The binder covered a surface made of an exposed β-strand edge, a neighboring helix with acidic residues at one end, and a mostly nonpolar patch beside that helix. This surface belonged to a carbohydrate kinase PfkB domain-containing protein from a Candidatus Acetothermia bacterium.

Target sequence: MAGLPAKSEQEIIQAGQHALDKGVEICLISHDITGDLLITRDGVWDLQARVPLSKFKNLVGADDALVGAFLYRLSEGDDVLEAVRFGMAAAIASAEIEPKMCLSKPAIELEMEQVEIVRKEGG

Starting minibinder, 90 residues: PSLMERIQRAFAEIDRMSLEEARRAYERLLREPSRNKMLRRSALLHLPRKLYPNEPVTILRVENLEVRIIRRPGTTIYIIRFIPGRRRPQ

Folding the sequences together gives this model.
């Protein structure tokens, strides 16, 4: 067990779904925004940036920026998928260009088109 | 400076803090709302990396949300639920 199944995507998904059975509403699994998973009662979604990884200049804190923006939109009552799109857009903006980047709502909204959310049916 | 520059500066400042300074900053940020809600939440997610580097699980409660953060090599798991019966914070 310890050396093999922990890396399986399917086992990660099952663990997240098990947490939902215990009254958890949302599970987000992050690999520094390079292949993140969102798991809810409504499904499992793969979260990807359309921007090539070579355009990322600084990944330090990108997941912190993702979740900070995600939690903000969730606390406002926003739809979970829209909130996670906003979070991913913030992380992309954070990673691309630091000194000149303006992380405002308009700047984040421009990056929302670079987020792909793909439903993973049947697990 | 841009919001992103402010966030990155906050991360750098946190990384340079003594543990005592970081603990006081963490406690302050947990108690007090901020006009820049994204900056506050980003800092609240970053501070436990410094304060609790040997603890794989952190529980963060912000407004009407509880977040359990499980840090592993190469992977971080965020388990989020709405706190029942809690009004949206101001």
């Amino acid at each position: 067990m310890a050396g093999l199944p922990a890396k399986s995507e399917q086992e990660i998904i099952q663990a997240g779904q098990h947490a939902l059975d215990k009254g958890v509403e949302i599970c987000l699994i992050s690999h520094d925004i390079t292949g993140d998973l969102l798991i809810t009662r409504d499904g499992v979604w793969d979260l990807q940036a359309r921007v090539p990884l070579s355009k990322f200049k600084n990944l330090v804190g990108a997941d912190d920026a993702l979740v900070g923006a995600f939690l903000y939109r969730l606390s406002e009552g926003d739809d979970v998928l829209e909130a996670v799109r906003f979070g991913m857009a913030a992380a992309i903006a954070s990673a691309e260009i630091e000194p000149k980047m303006c992380l405002s709502k308009p700047a984040i909204e421009l990056e929302m088109e670079q987020v792909e959310i793909v439903r993973k049916e049947g697990g | 400076p841009s919001l992103m520059e402010r966030i990155q500066r906050a991360f750098a400042e946190i990384d340079r803090m003594s543990l005592e300074e970081a603990r006081r900053a963490y406690e302050r940020l947990l108690r007090e709302p901020s006009r820049n809600k994204m900056l506050r939440r980003s800092a609240l997610l970053h501070l436990p990396r410094k304060l609790y580097p040997n603890e794989p699980v952190t529980i963060l409660r912000v407004e009407n949300l509880e977040v359990r953060i499980i840090r592993r090599p190469g992977t971080t798991i965020y388990i989020i639920r709405f706190i029942p019966g809690r009004r949206r914070p101001q």

All structures and changes in binding described here came from computation, not experiment.

In the starting model, the binder's third strand paired with the target's strand from E25 to S30. Binder helix 3 lay along the target helix running from D63 to S75, while binder helix 1 reached the target's N58 to G61 loop and the region around S94 and C102. Each mutant was made from the best design so far, which I call the reference, and compared with it.

## Mutant 1: A25E

The binder was changed by A25E, and predicted binding improved. This position in helix 2 had no lasting contact with the target as either alanine or glutamate. Elsewhere, binder E5 gained packing against target C102, but the contacts did not really explain the improvement. A25E was carried forward.

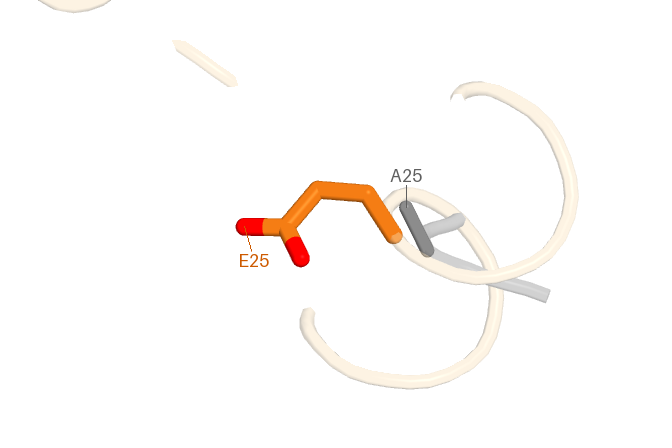
Binder mutation A25E, with the old side chain in gray and the new one in orange; target residues, blue in close-ups, are too distant to appear here. These views use one predicted model apiece and draw its polar contacts as dashes; a bond that most other predictions lack is treated as absent in the text.

## Mutant 2: F82R

For F82R, the computed verdict on binding was unfavorable. In strand 3, the binder's phenylalanine had rested against target E25. Arginine kept that contact, formed a salt bridge with the same glutamate and hydrogen bonded to the backbone of target L74.

Those additions looked attractive, but a flexible, charged side chain has to give up water and freedom of movement to make them. That cost may have exceeded the return, and F82 stayed.

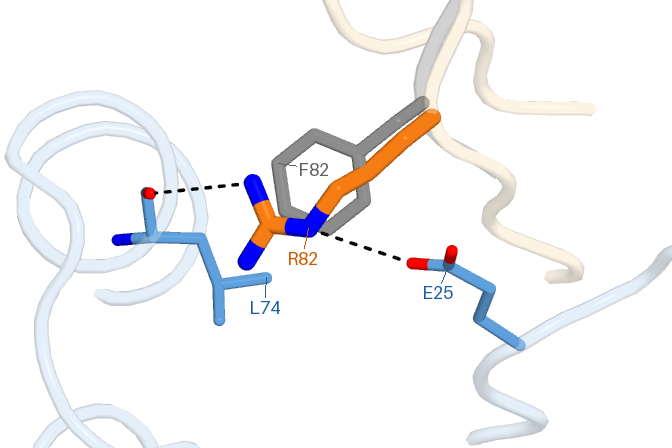
Binder mutation F82R beside target E25 and L74.

## Mutant 3: I79L

In the model, I79L moved binding neither up nor down from the reference. Isoleucine in strand 3 had touched target V24, whereas leucine also reached A19 and C27. Binder F82 added a backbone hydrogen bond to target E25. Moving the side chain's branch point outward spread the nonpolar contact without a clear benefit, so the mutation was not adopted here.

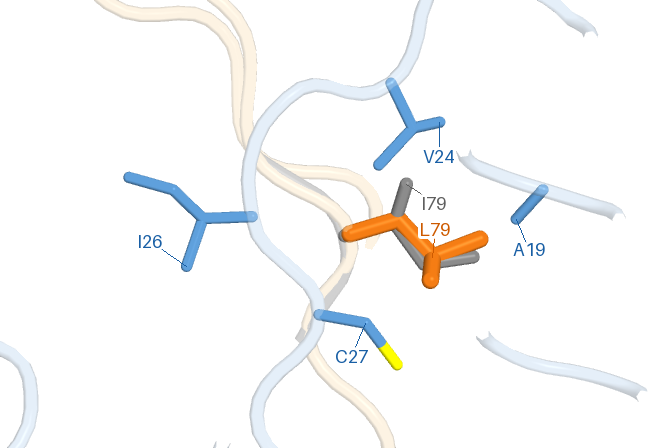
Binder mutation I79L with target A19, V24, I26 and C27.

## Mutant 4: F11P

Introducing F11P brought a large drop in predicted binding. The phenylalanine ring on helix 1 had lain against target G61 and D64. Proline contacted V60 and G61 instead, the binder shifted its pose, and binder M4 lost target S94. New contacts from binder R41 and R88 around target S75 and E76 did not compensate.

Glycine leaves backbone exposed for a flat ring to cover. Proline probably both removed that cover and strained the helix, since it lacks a backbone NH. The reference was unchanged.

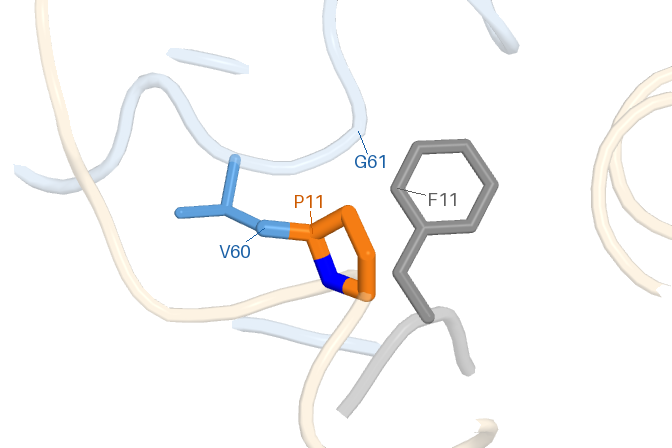
Binder mutation F11P near target V60 and G61, with the old binder laid onto the new pose.

## Mutant 5: F11N

The predicted verdict on F11N was strongly unfavorable. Where the ring had covered target G61 and D64, asparagine only grazed D64. Other packing went too: binder M4 lost target S94, binder K37 lost target Y72, and binder M38 lost target F86.

Asparagine has a normal backbone NH, so proline's peculiar backbone could not account for both results. The simpler inference was that this site needed a large nonpolar side chain. F11 was retained.

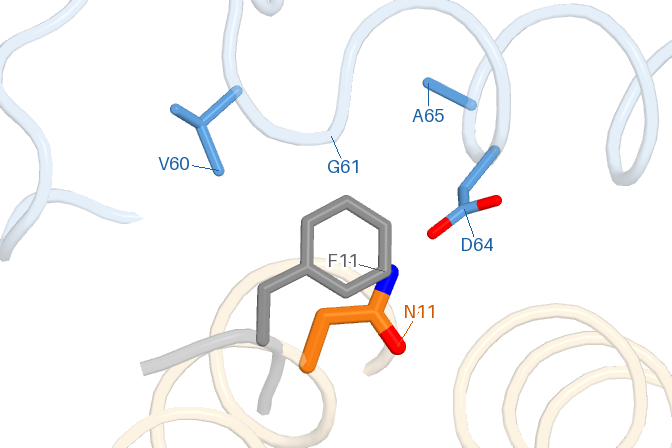
Binder mutation F11N with target V60, G61, D64 and A65.

## Mutant 6: I77F

Modelled binding moved downward after I77F. The strand 3 isoleucine had sat against target I29, and phenylalanine extended that contact to I12 and A15. Binder G74 also gained a backbone hydrogen bond with target D32, while binder I79 and I80 picked up target A19 and L74, respectively.

These gains did not explain the decline. The bulkier ring may have fitted only with some strain, and the mutation was dropped.

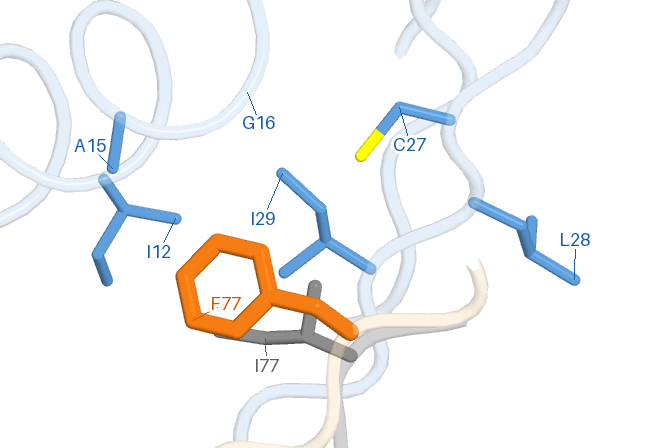
Binder mutation I77F among target I12, A15, G16, C27, L28 and I29.

## Mutant 7: R41Y

With R41Y came an enhancement in predicted binding. From helix 3, arginine had lain across target G68, L71 and Y72, and tyrosine covered the same residues. Nearby, binder M38 gained packing against target I108.

That stretch of the target helix offered a glycine flanked by large, uncharged side chains. A rigid aromatic ring plausibly suited it better than a flexible chain carrying a charge. R41Y joined A25E in the reference.

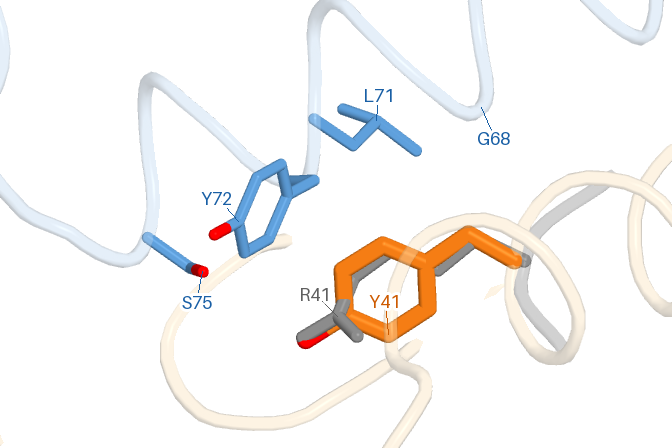
Binder mutation R41Y against target G68, L71, Y72 and S75.

## Mutant 8: H46E

H46E drew an unfavorable binding prediction. The helix 3 histidine had touched target D64 and hydrogen bonded to it, whereas glutamate put a negative charge next to that aspartate. Hydrogen bonds from binder Q8 to target N58 and from binder Y78 to target D63 disappeared as well.

Trading a hydrogen bond for repulsion was the likely cause. New contacts from binder Y41 to target S75 and from binder I80 to target L74 did not offset it, so H46 stayed.

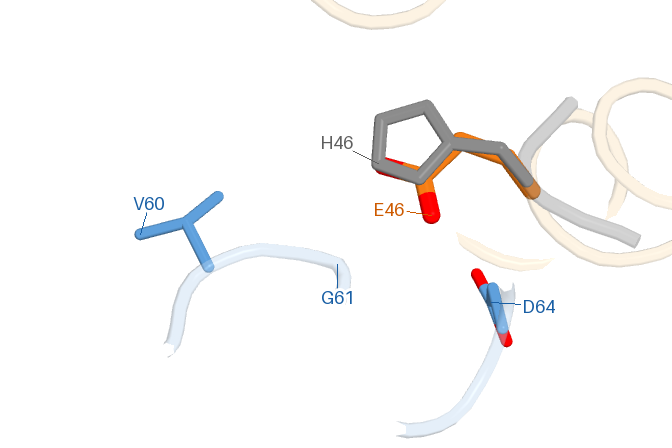
Binder mutation H46E near target V60, G61 and D64.

## Mutant 9: R72E

After R72E, computed binding stayed level with the reference. Neither side chain at this strand 2 position held a stable contact with the target, which was probably why even a charge reversal mattered so little. The mutation was not kept.

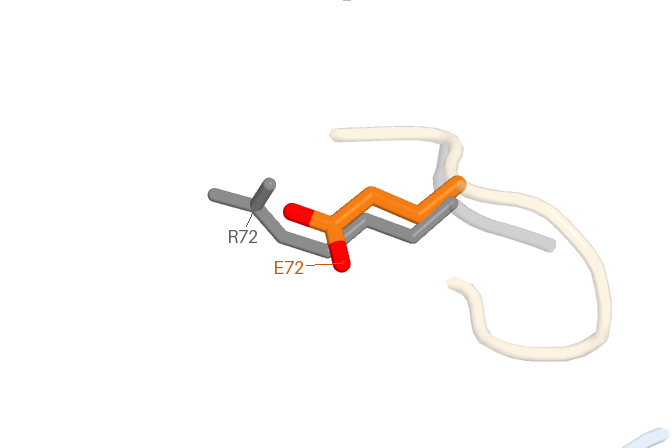
Binder mutation R72E, with no target residue near enough to be drawn.

## Mutant 10: L45E

Changing the binder by L45E impaired predicted binding. Leucine on helix 3 had packed against target D64 and V67. Glutamate still touched V67 but brought its carboxylate close to D64. Binder Q8 and Y78 lost the same hydrogen bonds as with H46E, and binder M38 lost target F86, although binder Y41 and S42 gained hydrogen bonds to target S75 and the D64 backbone.

Together with H46E, this suggested that acidic residues were poorly tolerated opposite target D64. The reference kept L45.

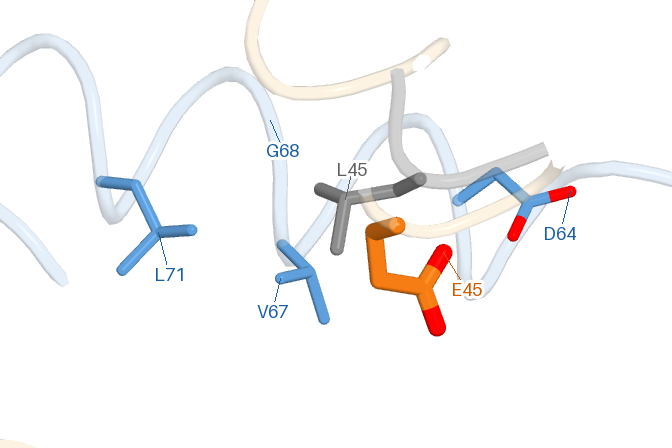
Binder mutation L45E with target D64, V67, G68 and L71.

## Mutant 11: E5D

For E5D, the modelled verdict was neutral. Glutamate near the start of helix 1 had only brushed target I97, C102, L103 and S104, and the shorter aspartate settled against C102. Binder S2 and M4 gained contacts with target L103, while binder L65 lost target S75. Shortening a loosely engaged side chain while preserving its charge apparently changed little, and E5 remained.

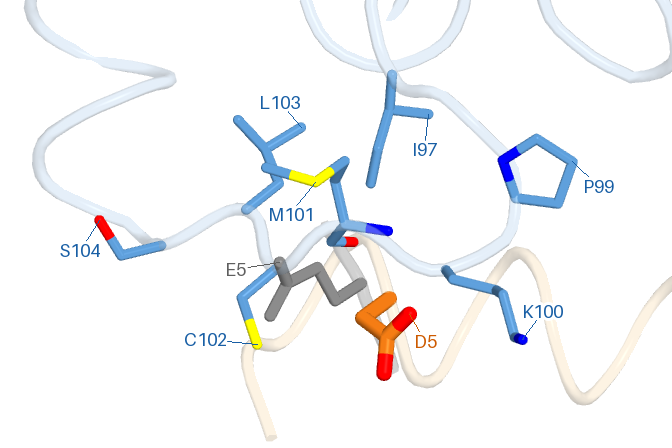
Binder mutation E5D beside target I97 and P99 through S104.

## Mutant 12: I77L

Predicted binding neither rose nor fell with I77L. Isoleucine in strand 3 had packed against target I29, while leucine made only glancing contact with L28 and I29. Since lighter contact was tolerated and the broader contact of phenylalanine fared worse, modest size seemed more important here than extensive packing. I77 was left in place.

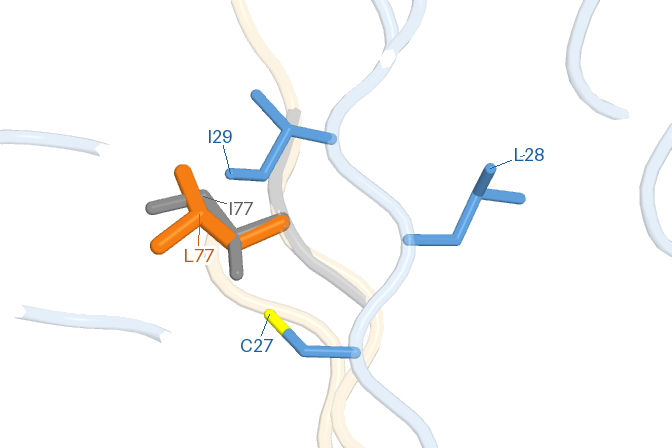
Binder mutation I77L with target C27, L28 and I29.

## Mutant 13: I79L

I79L was made again, now alongside Y41, and predicted binding improved. As before, leucine extended the strand 3 contact from target V24 to A19 and C27. Binder R71 gained a salt bridge with target D64, binder E5 reached target I97, and binder I80 exchanged target L71 for L74.

Broader nonpolar packing may have helped, but the same local contacts had been neutral in mutant 3. The two backgrounds differed only by R41Y, so the benefit may have depended on that mutation or partly reflected variation between predictions. I79L entered the reference.

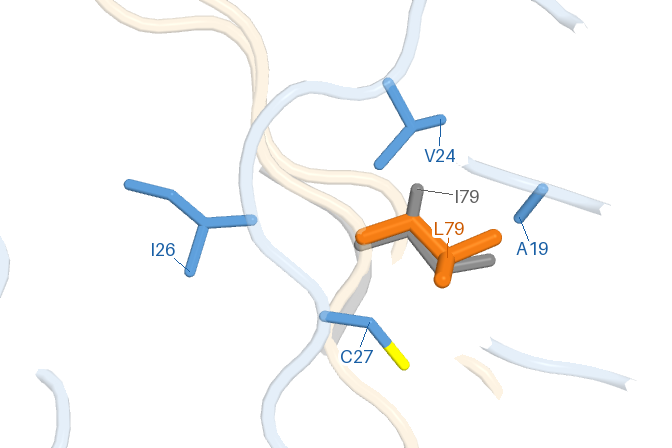
Binder mutation I79L in the Y41 background, with target A19, V24, I26 and C27.

## Mutant 14: F11Y

The computed verdict on F11Y was unfavorable. In this reference, the helix 1 phenylalanine contacted target G61, D64 and A65, and tyrosine kept only G61. Binder M4 traded target A90 and I108 for L103, and binder E5 lost target I97. Binder S2 and Y41 gained contacts with target C102 and S75, respectively.

Keeping a ring cost less than proline or asparagine had, but the site apparently had no comfortable place for the added hydroxyl. F11 stayed.

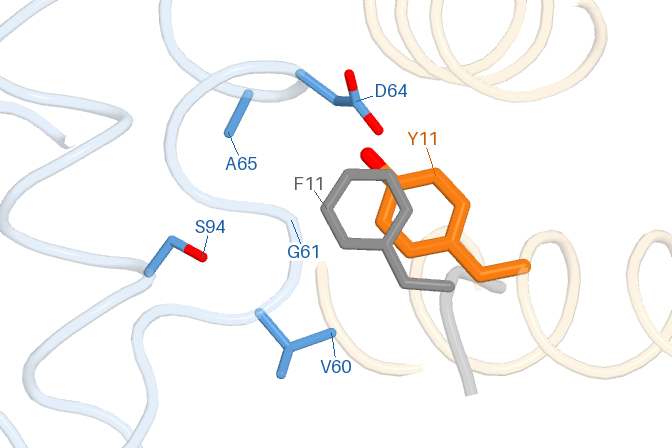
Binder mutation F11Y among target V60, G61, D64, A65 and S94.

## Mutant 15: Q8M

According to the model, Q8M left binding about where it was. Glutamine on helix 1 had hydrogen bonded to target N58 and S94 and leaned on I97. Methionine merely skimmed those residues and V60. Binder E5 lost target I97 and binder R87 lost its salt bridge to target E25, while binder Y41 gained packing on target S75.

The contacts alone would have suggested a decline. Perhaps the glutamine's hydrogen bonds were worth little more than those it could make with water. Q8M was not adopted.

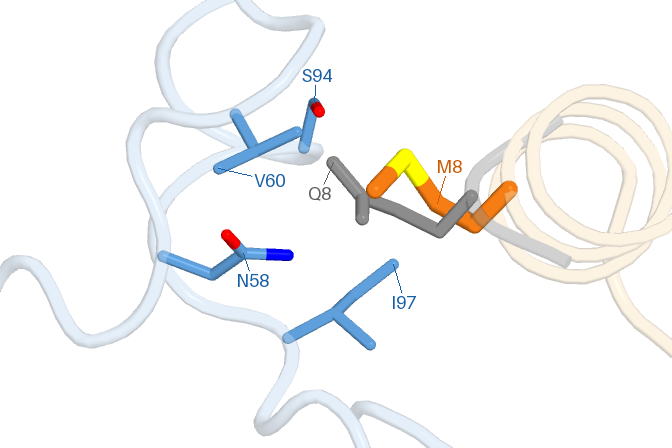
Binder mutation Q8M with target N58, V60, S94 and I97.

## Mutant 16: T75N

The mutation T75N had no net effect on predicted binding. At the start of strand 3, threonine had touched target H31 and hydrogen bonded to it. Asparagine lay against target I29 instead, and the salt bridge from binder R71 to target D64 was lost. Neither lost interaction appeared essential, and the reference was unchanged.

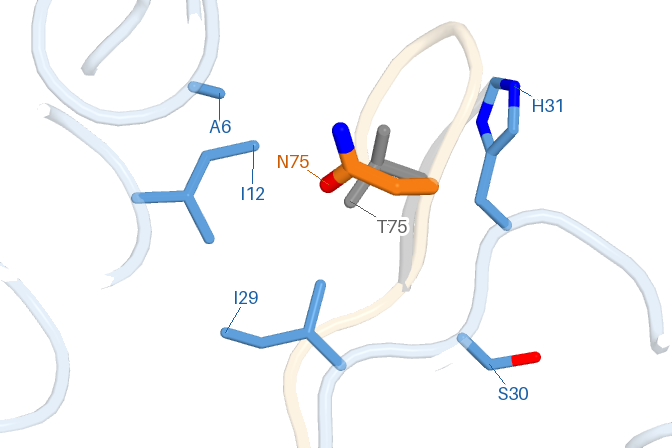
Binder mutation T75N near target A6, I12, I29, S30 and H31.

## The final design and what the predictions favored

The best design was mutant 13, carrying A25E, R41Y and I79L. Its predicted binding was far better than that of the starting binder, and its interface was modelled with confidence.

Final sequence: PSLMERIQRAFAEIDRMSLEEARREYERLLREPSRNKMLRYSALLHLPRKLYPNEPVTILRVENLEVRIIRRPGTTIYLIRFIPGRRRPQ

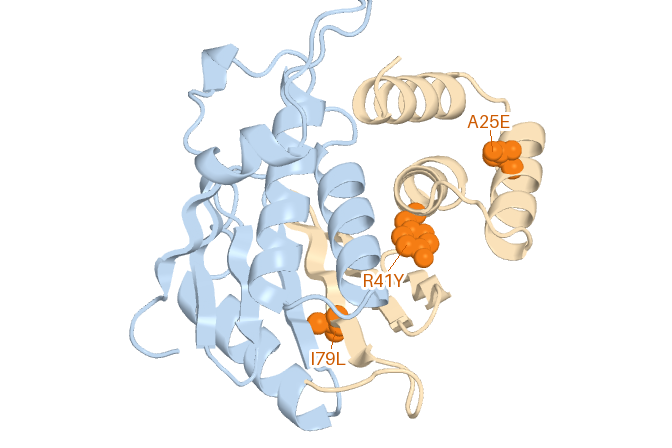
The final complex, with the target in pale blue, the binder in pale orange and the side chains that differ from the start as orange spheres.

The favored binder paired the backbone of its T76, Y78 and I80 with the target's strand edge, and set its M38 and L65 against the neighboring helix, though none of these positions was mutated. Along the binder's strand, the predictions favored a medium aliphatic residue at 77, leucine at 79 in the Y41 background, and phenylalanine over arginine at 82. Binder positions 5, 8, 72 and 75 tolerated the substitutions tried, and glutamate at 25 helped without an evident contact.

The clearest preferences on the binder's helices were phenylalanine at 11 over target G61, tyrosine at 41 over target G68, L71 and Y72, and nonpolar leucine at 45 with hydrogen-bonding histidine at 46 beside target D64. The predictions argued against removing or hydroxylating the ring at binder position 11, putting a bulky ring at 77, or placing negative charge opposite target D64.